Target, UPF0125 protein AAY24_16245 from Sedimenticola thiotaurini (residues unprefixed): MNDPSLIRIEVVYALRDQQQIKEIQVCRGATIEDGIRISGILDEFDGIDIETSKVGVYGSLRKLSDPVVEGDRIEIYRPVE

Starting antibody Fv (heavy chain H:, light chain L:, each numbered sequentially): VH: QVQLVQSGAEVKKPGSSVKVSCKASGGTFRRYNISWVRQAPGQGLEWMGGIVPRRGTTNYAQKFQGRVTITADESTSTAYMELSSLRSEDTAVYYCARIENFDEESDFWGQGTLVTVSS VL: DIQMTQSPSSLSASVGDRVTITCRASQSDDYIVNWYQQKPGKAPKLLIYATDDLASGVPSRFSGSGSGTDFTLTISSLQPEDFATYYCQQDYNLILTFGQGTKVEIK

Backbone model:
Amino acid sequence: MNDPSLIRIEVVYALRDQQQIKEIQVCRGATIEDGIRISGILDEFDGIDIETSKVGVYGSLRKLSDPVVEGDRIEIYRPVE
Amino acid sequence: QVQLVQSGAEVKKPGSSVKVSCKASGGTFRRYNISWVRQAPGQGLEWMGGIVPRRGTTNYAQKFQGRVTITADESTSTAYMELSSLRSEDTAVYYCARIENFDEESDFWGQGTLVTVSS
Amino acid sequence: DIQMTQSPSSLSASVGDRVTITCRASQSDDYIVNWYQQKPGKAPKLLIYATDDLASGVPSRFSGSGSGTDFTLTISSLQPEDFATYYCQQDYNLILTFGQGTKVEIK
């Protein structure tokens, strides 16, 4: 039974050859930062600094404080070198 | 491999509407971010709007708000762009594109659809 | 919508020249800019994404840079196949904006 207070989203660290997509559920009104932290992806990849990382949804840049909606794919982009 | 195939060229009268189709193959259409971009003869690129079918929402450039409607049909993997109240200034090549380029390092564009608005 | 203003609108250059095209965003948020190349009669082709990353198959003579509101595309040594029109593009919150374009012509 689906809980109407939860939405389904994906979180991915944008690695060319090693993508792992984390499918998770979060409360409605959750932010991109919430989704990233709930996914556990920061524990999996030590190199991500969430405070300085650029993030987006379907290739479109977003802020960590922006809300997510049902079906969003949150993307954490590699640091610019 | 993603391919985007658009409907053929159209000639329209001022005041009418046009609906251009964009059929996708390859990948998972529901998860695409499909944009519509036009280019008048000798002019630059102009984004009109886009749709992500999985998200169920559309976004429009402010200039086209109220005149453009973008939809998607998942059963046929086809996106549509309808532009109403056509004027001669709307004569352009209309492109659909999947501009999702962070991990793929590339984009995918349809072949373009010429729409000519003349009396 | 954010406006992207390119300069120059056109330029003439010779093979081997260093070419610089700039793009300015109308607002001072932390933007990422993509760059496209378009040849007559063809769809645009991605050159640079995320401000300074080369797209697949793009020669290393192309580079991107910038921060804040000011962004630059540089061609270090212009080749015959580089005569084209170049566009900057910004994508924020599923809203896209292109610059007006810069036409690079043979001198």

All structures and changes in binding described here are computed predictions, not measurements.

What does L:Asp52Tyr do in CDR-L2, where the aspartate only grazes the target's Val80?

Result: The variant scores level with the starting design, which remains the parent sequence. The tyrosine finds no lasting partner, so its ring seems to add nothing here.

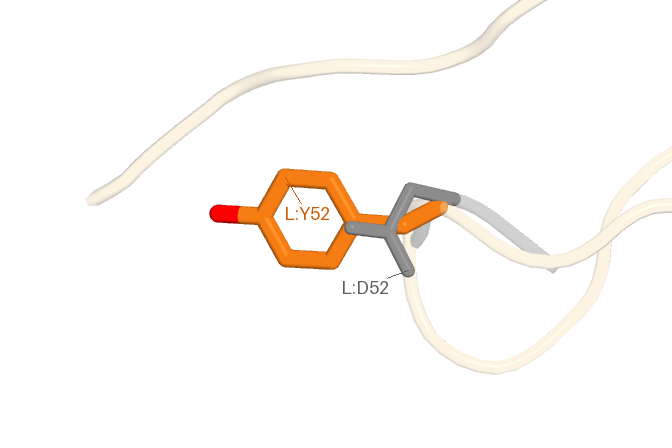
L:Asp52Tyr, with the old side chain gray and the new orange; target residues, blue in close-ups, are too distant to appear. Throughout, dashed lines are the polar contacts of just the one model drawn; the text goes by what most predictions agree on, which may be fewer bonds.

How does H:Val52Ile/H:Arg55His/H:Phe102Gly fare? In CDR-H2, the valine touches Tyr58, while the arginine meets Val69 and forms a salt bridge with Asp72. The CDR-H3 phenylalanine rests on Gly59 and Tyr77.

Result: This variant is predicted to bind worse and is dropped. It cannot be placed reliably on the target, so no contacts explain the decline.

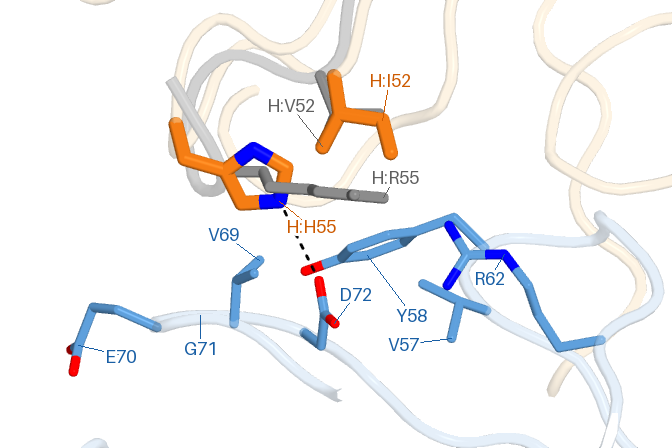
H:Arg55His and H:Val52Ile, with Tyr58, Val69 and Asp72.

Does H:Thr58Ala matter, at a CDR-H2 position with no persistent target contact?

Result: It scores above the parent sequence and takes its place. The alanine makes no lasting contact either, and H:Glu105 loses its salt bridge to Arg16, so the contacts leave the gain unexplained.

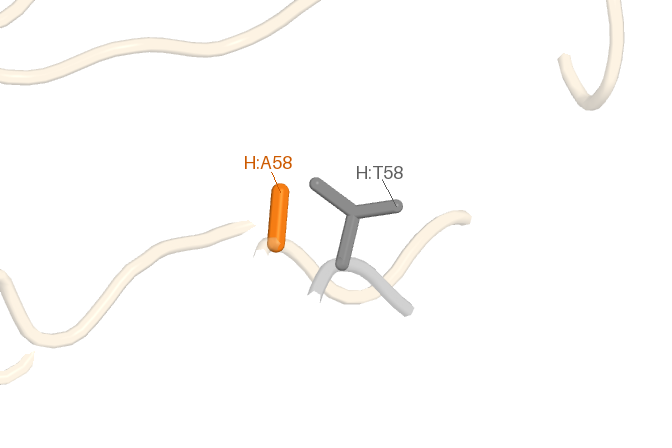
H:Thr58Ala, with no target residue near enough to show.

What follows from L:Tyr31Ile/L:Asn93Asp/L:Leu94Phe? The CDR-L1 tyrosine brushes Leu61. In CDR-L3, the asparagine hydrogen-bonds to Ser60, Leu61 and Arg62, and the leucine lies against Ser60, bonding to it through its backbone.

Result: The calculation favors this variant, and all three substitutions are kept. The backbone bonds persist, L:Asp93 forms a salt bridge with Arg62, and L:Phe94 spreads across Val57, Ser60 and Arg62. L:Ile31 only skims Lys54 and Leu61, while H:Arg54 trades Glu10 for Glu70. Charge pairing and broader packing around Arg62 may both help, though this variant cannot separate them.

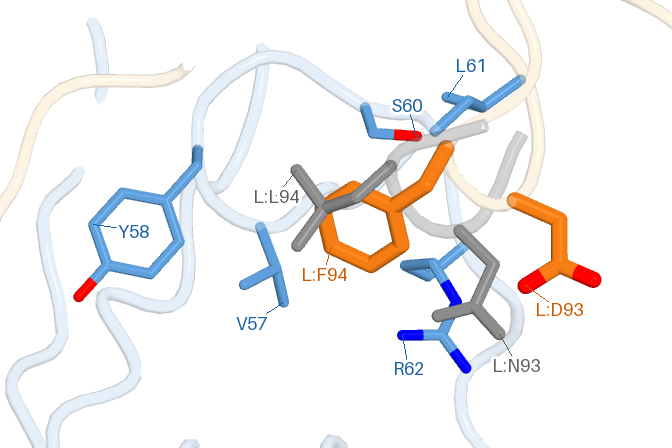
L:Asn93Asp and L:Leu94Phe, with Val57, Ser60, Leu61 and Arg62.

What about H:Arg55Asn/H:Phe102Leu? The arginine now lies along Tyr58 and Val69 and pairs with Asp72, and the phenylalanine covers Val12, Ala14, Glu75, Ile76 and Tyr77.

Result: The pair makes a far poorer predicted binder and is discarded. H:Asn55 scarcely reaches Glu70. H:Leu102 gains a backbone bond to Gln19 but loses Ile76 and Tyr77. Both smaller side chains cover less of the target, which probably accounts for the drop.

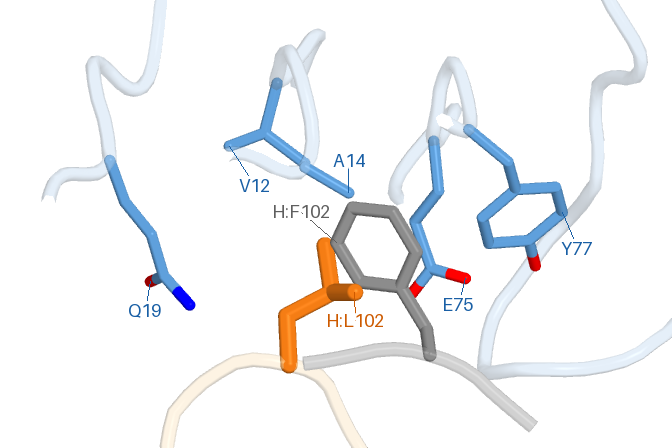
H:Phe102Leu, with Val12, Ala14, Gln19, Glu75 and Tyr77.

How does L:Asp93Glu compare, lengthening the acid that pairs with Arg62?

Result: It scores below the parent sequence, so aspartate stays. Glutamate retains the backbone bonds to Ser60 and Leu61 but loses the salt bridge, and its charge lies near Asp66. The shorter side chain apparently positions the carboxylate better for Arg62.

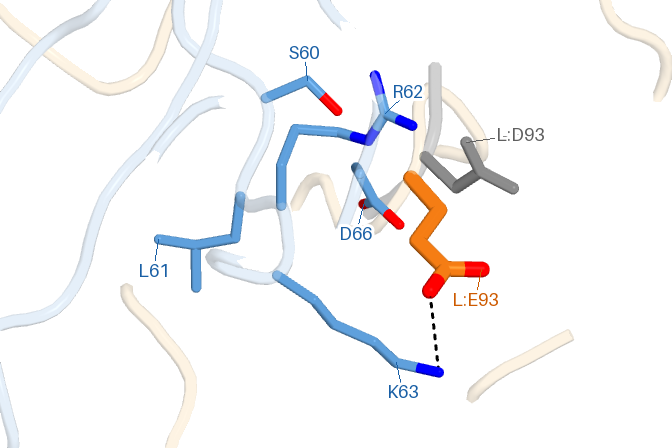
L:Asp93Glu, with Ser60, Leu61, Arg62 and Asp66.

What happens with L:Ile32Leu/L:Tyr92Phe? The CDR-L1 isoleucine sits among Lys54, Leu61 and Tyr77, and the CDR-L3 tyrosine touches Leu61 and Lys63.

Result: This variant is a better predicted binder and becomes the parent sequence. L:Leu32 has the same neighbors, L:Phe92 adds Arg62, and H:Arg54 regains a hydrogen bond to the Gly71 backbone. Moving a branch and removing a hydroxyl may improve the nonpolar fit around Leu61, but neither substitution can be credited alone.

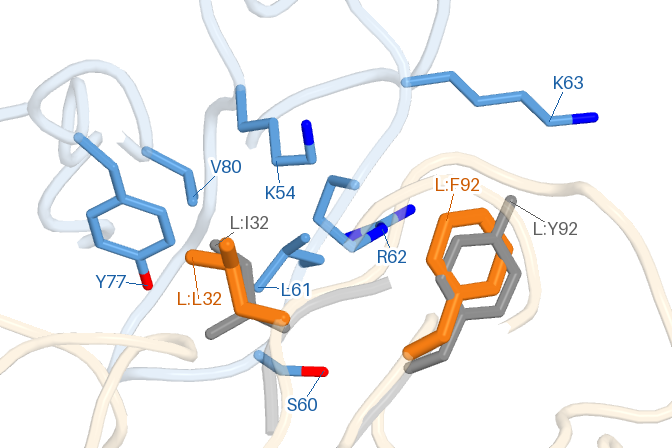
L:Ile32Leu and L:Tyr92Phe, with Lys54, Leu61, Arg62, Lys63 and Tyr77.

Where does H:Arg31Asn/H:Ser106Ala/L:Phe94His lead? The CDR-H1 arginine pairs with Glu10 and touches Tyr58, the CDR-H3 serine has no regular partner, and the phenylalanine spans Val57, Ser60 and Arg62.

Result: It is strongly disfavored by the calculation and set aside. H:Asn31 keeps only Tyr58, and L:His94 only hydrogen-bonds to Arg62. The antibody shifts, and H:Phe102 leaves Val12, Ala14 and Glu75. The missing salt bridge and the smaller, more polar ring are both plausible causes.

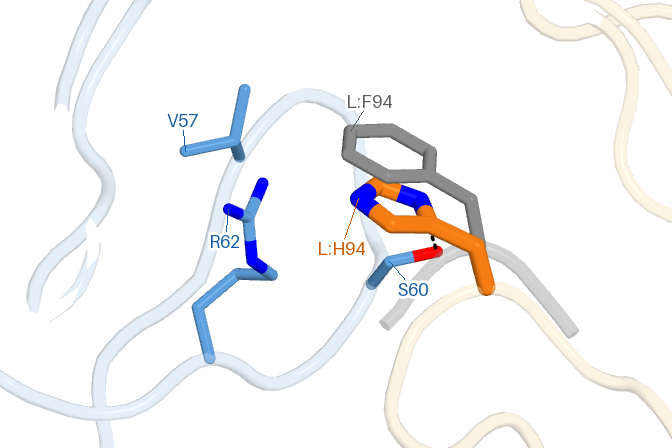
L:Phe94His, with Val57, Ser60 and Arg62.

What comes of L:Asp30Pro/L:Asp52Glu? The first aspartate, in CDR-L1, leans on Lys54, while the second now contacts Val80 and bonds to the Glu81 backbone.

Result: The variant is predicted to bind worse, and the parent sequence stands. L:Glu52 preserves both contacts, whereas L:Pro30 touches Leu61 instead of Lys54. Taking an acid away from that lysine, or constraining the loop with proline, could be responsible, although the glutamate may contribute too.

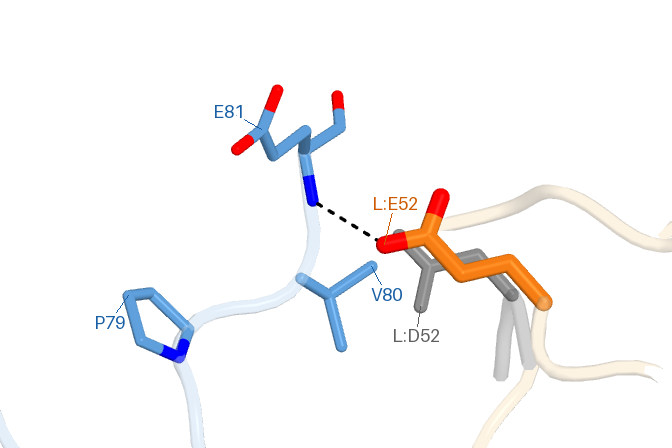
L:Asp52Glu, with Pro79, Val80 and Glu81.

What does H:Arg55Tyr change, given that the arginine touches Tyr58 and Val69, pairs with Asp72 and sits near the like-charged Arg62?

Result: The calculation shows no clear preference, and arginine stays. Tyrosine preserves the packing and hydrogen-bonds to Asp72, while H:Glu100 loses its salt bridge to Arg73. This suggests that bulk with a hydrogen-bond donor can stand in for positive charge here.

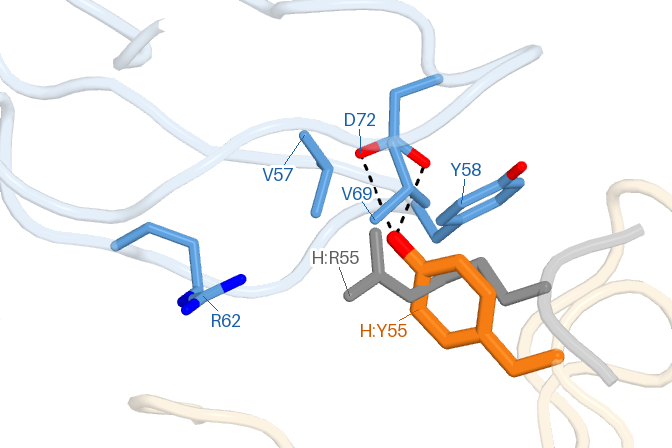
H:Arg55Tyr, with Tyr58, Arg62, Val69 and Asp72.

How does L:Asp91Ile fare in CDR-L3? The aspartate nestles against Ser60, hydrogen-bonds to it, and shares a backbone-to-backbone bond with Leu61.

Result: The variant scores below the parent sequence and is not kept. Isoleucine touches Gly59 and Ser60 but makes neither bond. H:Asn33 also loses its bond to the Tyr58 backbone, and H:Phe102 leaves Tyr77. A side chain that branches so near the backbone may disturb the loop's alignment with the target.

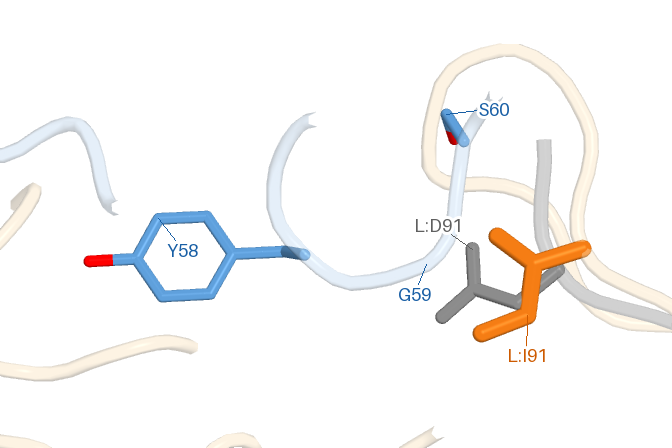
L:Asp91Ile, with Tyr58, Gly59 and Ser60.

What about H:Val52Ile/L:Asp91Lys/L:Phe94Tyr? The valine meets Tyr58, the aspartate bonds to Ser60 and Leu61, and the phenylalanine covers Val57, Ser60 and Arg62.

Result: This combination is predicted to bind far worse and is dropped. H:Ile52 still meets Tyr58. L:Lys91 gives up its partners for Gly59 and the Tyr58 backbone, and L:Tyr94 lies against Val57 and Tyr58, losing Arg62. A disrupted CDR-L3 fit seems likely, without singling out one substitution.

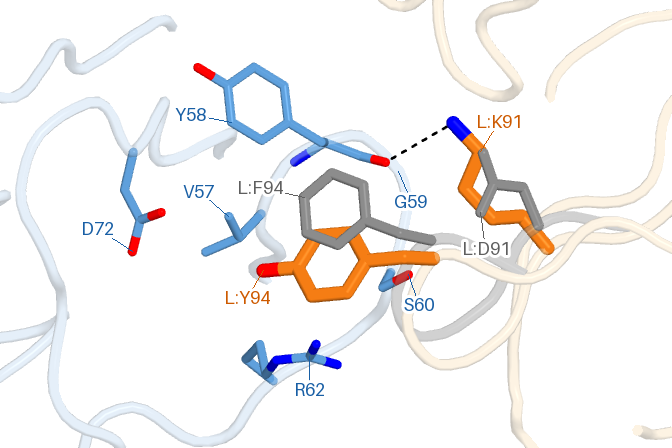
L:Phe94Tyr and L:Asp91Lys, with Val57, Tyr58, Gly59, Ser60 and Arg62.

What happens when L:Phe94Leu alone restores the starting residue, replacing the ring that contacts Val57, Ser60 and Arg62?

Result: It scores far below the parent sequence, so phenylalanine remains. Leucine keeps the backbone bond to Ser60, but its side chain settles against Tyr58 alone. This single substitution shows how heavily the prediction depends on L:Phe94, probably because a broad, flat ring spans a surface that leucine cannot.

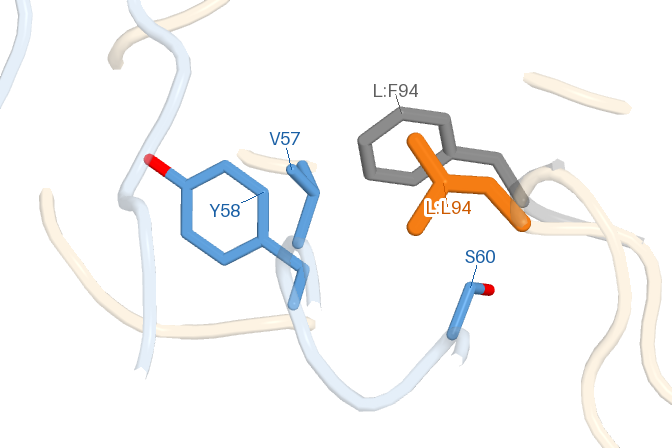
L:Phe94Leu, with Val57, Tyr58 and Ser60.

How does H:Asn101Leu/H:Phe102Leu/L:Leu32Ile compare? In CDR-H3, the asparagine bonds to the Gly59 backbone, and the phenylalanine covers Val12, Tyr13, Ala14, Glu75 and Tyr77. L:Leu32 meets Lys54, Leu61 and Tyr77.

Result: The calculation disfavors the variant, and none of it is retained. H:Leu101 touches Gly59 and Tyr77 without the hydrogen bond, H:Leu102 loses Tyr13 and Tyr77, and L:Ile32 keeps the same neighbors. The lost bond and reduced coverage may outweigh the new packing.

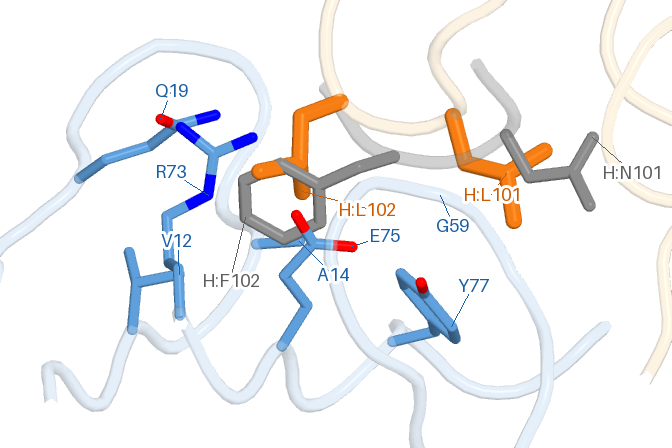
H:Phe102Leu and H:Asn101Leu, with Val12, Ala14, Gly59, Glu75 and Tyr77.

What follows from H:Phe102Pro/L:Asp53His/L:Phe92Tyr? H:Phe102 occupies the patch between Val12 and Tyr77, the CDR-L2 aspartate pairs with Arg16 and Arg78, and L:Phe92 lies along Leu61, Arg62 and Lys63.

Result: This is a poorer predicted binder, leaving the parent sequence unchanged. H:Pro102 reaches only Gly59 and Tyr77, L:His53 merely brushes Arg78 and Pro79, and L:Tyr92 retains its neighbors. Lost aromatic packing and lost salt bridges are both likely costs.

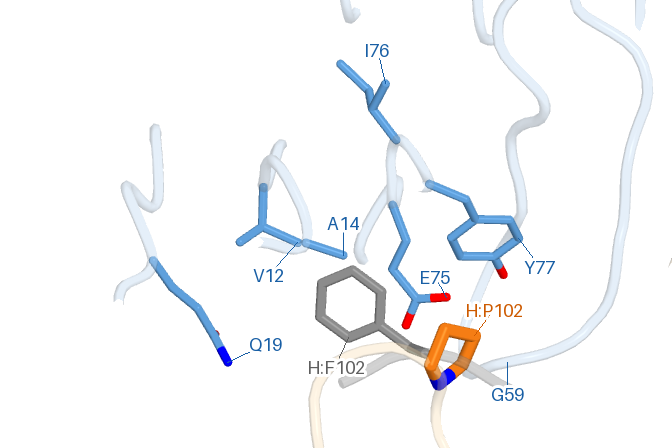
H:Phe102Pro, with Val12, Ala14, Gly59, Glu75 and Tyr77.

Where does L:Asp52Leu/L:Asp91Gly lead? The first aspartate engages Val80 and the Glu81 backbone, and the second engages Ser60 and Leu61.

Result: Strongly disfavored by the calculation, the pair is discarded. L:Leu52 keeps Val80 but loses the Glu81 bond, and L:Gly91 makes just a backbone bond to Ser60. The missing bonds to Glu81 and Leu61, perhaps with added flexibility from glycine, could explain the fall.

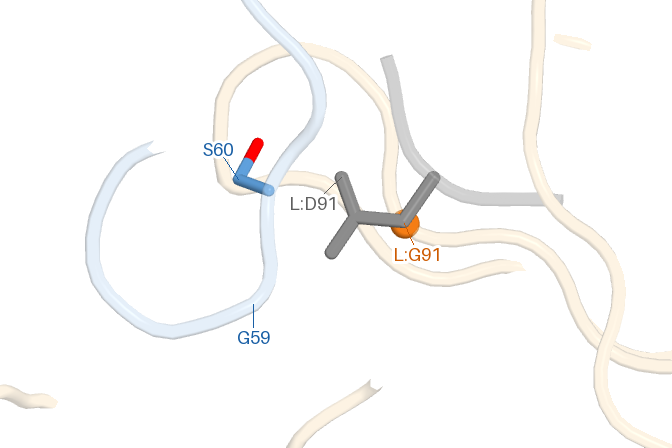
L:Asp91Gly, with Gly59 and Ser60.

What comes of H:Arg54Lys/H:Asn101His/L:Asp91Met? The CDR-H2 arginine bonds to the Gly71 backbone, the asparagine to the Gly59 backbone, and the aspartate to Ser60 and Leu61.

Result: The variant scores about the same as the parent sequence, which is retained. H:Lys54 touches Gly71 and forms a salt bridge with Glu10, while H:His101 has no stable partner. L:Met91 rests on Ser60 and, unlike isoleucine, lysine or glycine, preserves the Leu61 backbone bond. That bond may matter more than the charge, though gains and losses could also be cancelling.

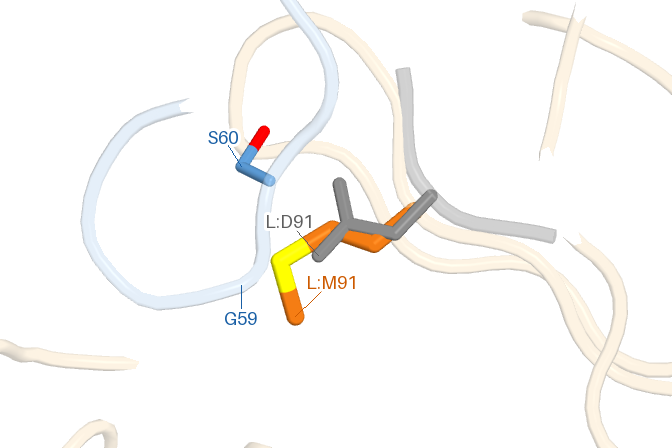
L:Asp91Met, with Gly59 and Ser60.

The best design overall carries H:Thr58Ala/L:Tyr31Ile/L:Ile32Leu/L:Tyr92Phe/L:Asn93Asp/L:Leu94Phe and is predicted to bind far better than the start: VH: QVQLVQSGAEVKKPGSSVKVSCKASGGTFRRYNISWVRQAPGQGLEWMGGIVPRRGTANYAQKFQGRVTITADESTSTAYMELSSLRSEDTAVYYCARIENFDEESDFWGQGTLVTVSS VL: DIQMTQSPSSLSASVGDRVTITCRASQSDDILVNWYQQKPGKAPKLLIYATDDLASGVPSRFSGSGSGTDFTLTISSLQPEDFATYYCQQDFDFILTFGQGTKVEIK

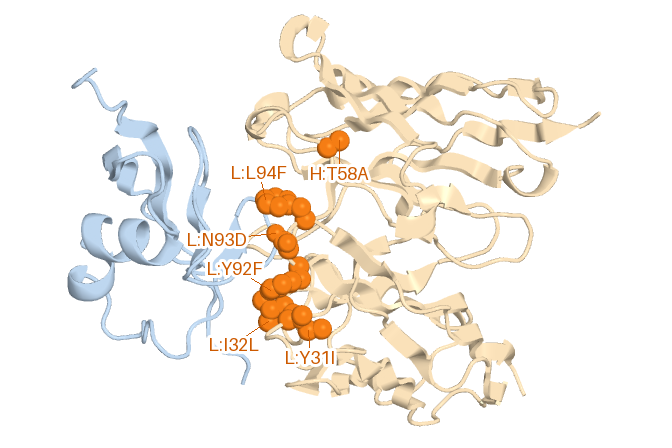
The whole final complex, with the target pale blue, the binder pale orange and side chains that differ from the start as orange spheres.

What does this target want from a binder?

The predictions favor a CDR-L3 that hydrogen-bonds to Ser60 and Leu61 and covers the surrounding surface. The clearest preferences are phenylalanine at L:94, a short acid at L:93 for Arg62, and a residue at L:91, such as aspartate, that preserves the Leu61 backbone bond. L:Leu32 and L:Phe92 are favored as a nonpolar pair, and H:Ala58 is favored for reasons the contacts do not reveal.

At H:55, arginine and tyrosine score alike, both reaching Tyr58, Val69 and Asp72. Combined substitutions suggest, less certainly, keeping an aromatic ring at H:102, arginine at H:31 for Glu10, and aspartates at L:30 and L:53 facing Lys54, Arg16 and Arg78.

The predictions argue against leucine at L:94, glutamate at L:93 and isoleucine at L:91. They also disfavor every tested combination that shrinks H:Phe102, makes the L:94 ring more polar, or puts lysine or glycine at L:91.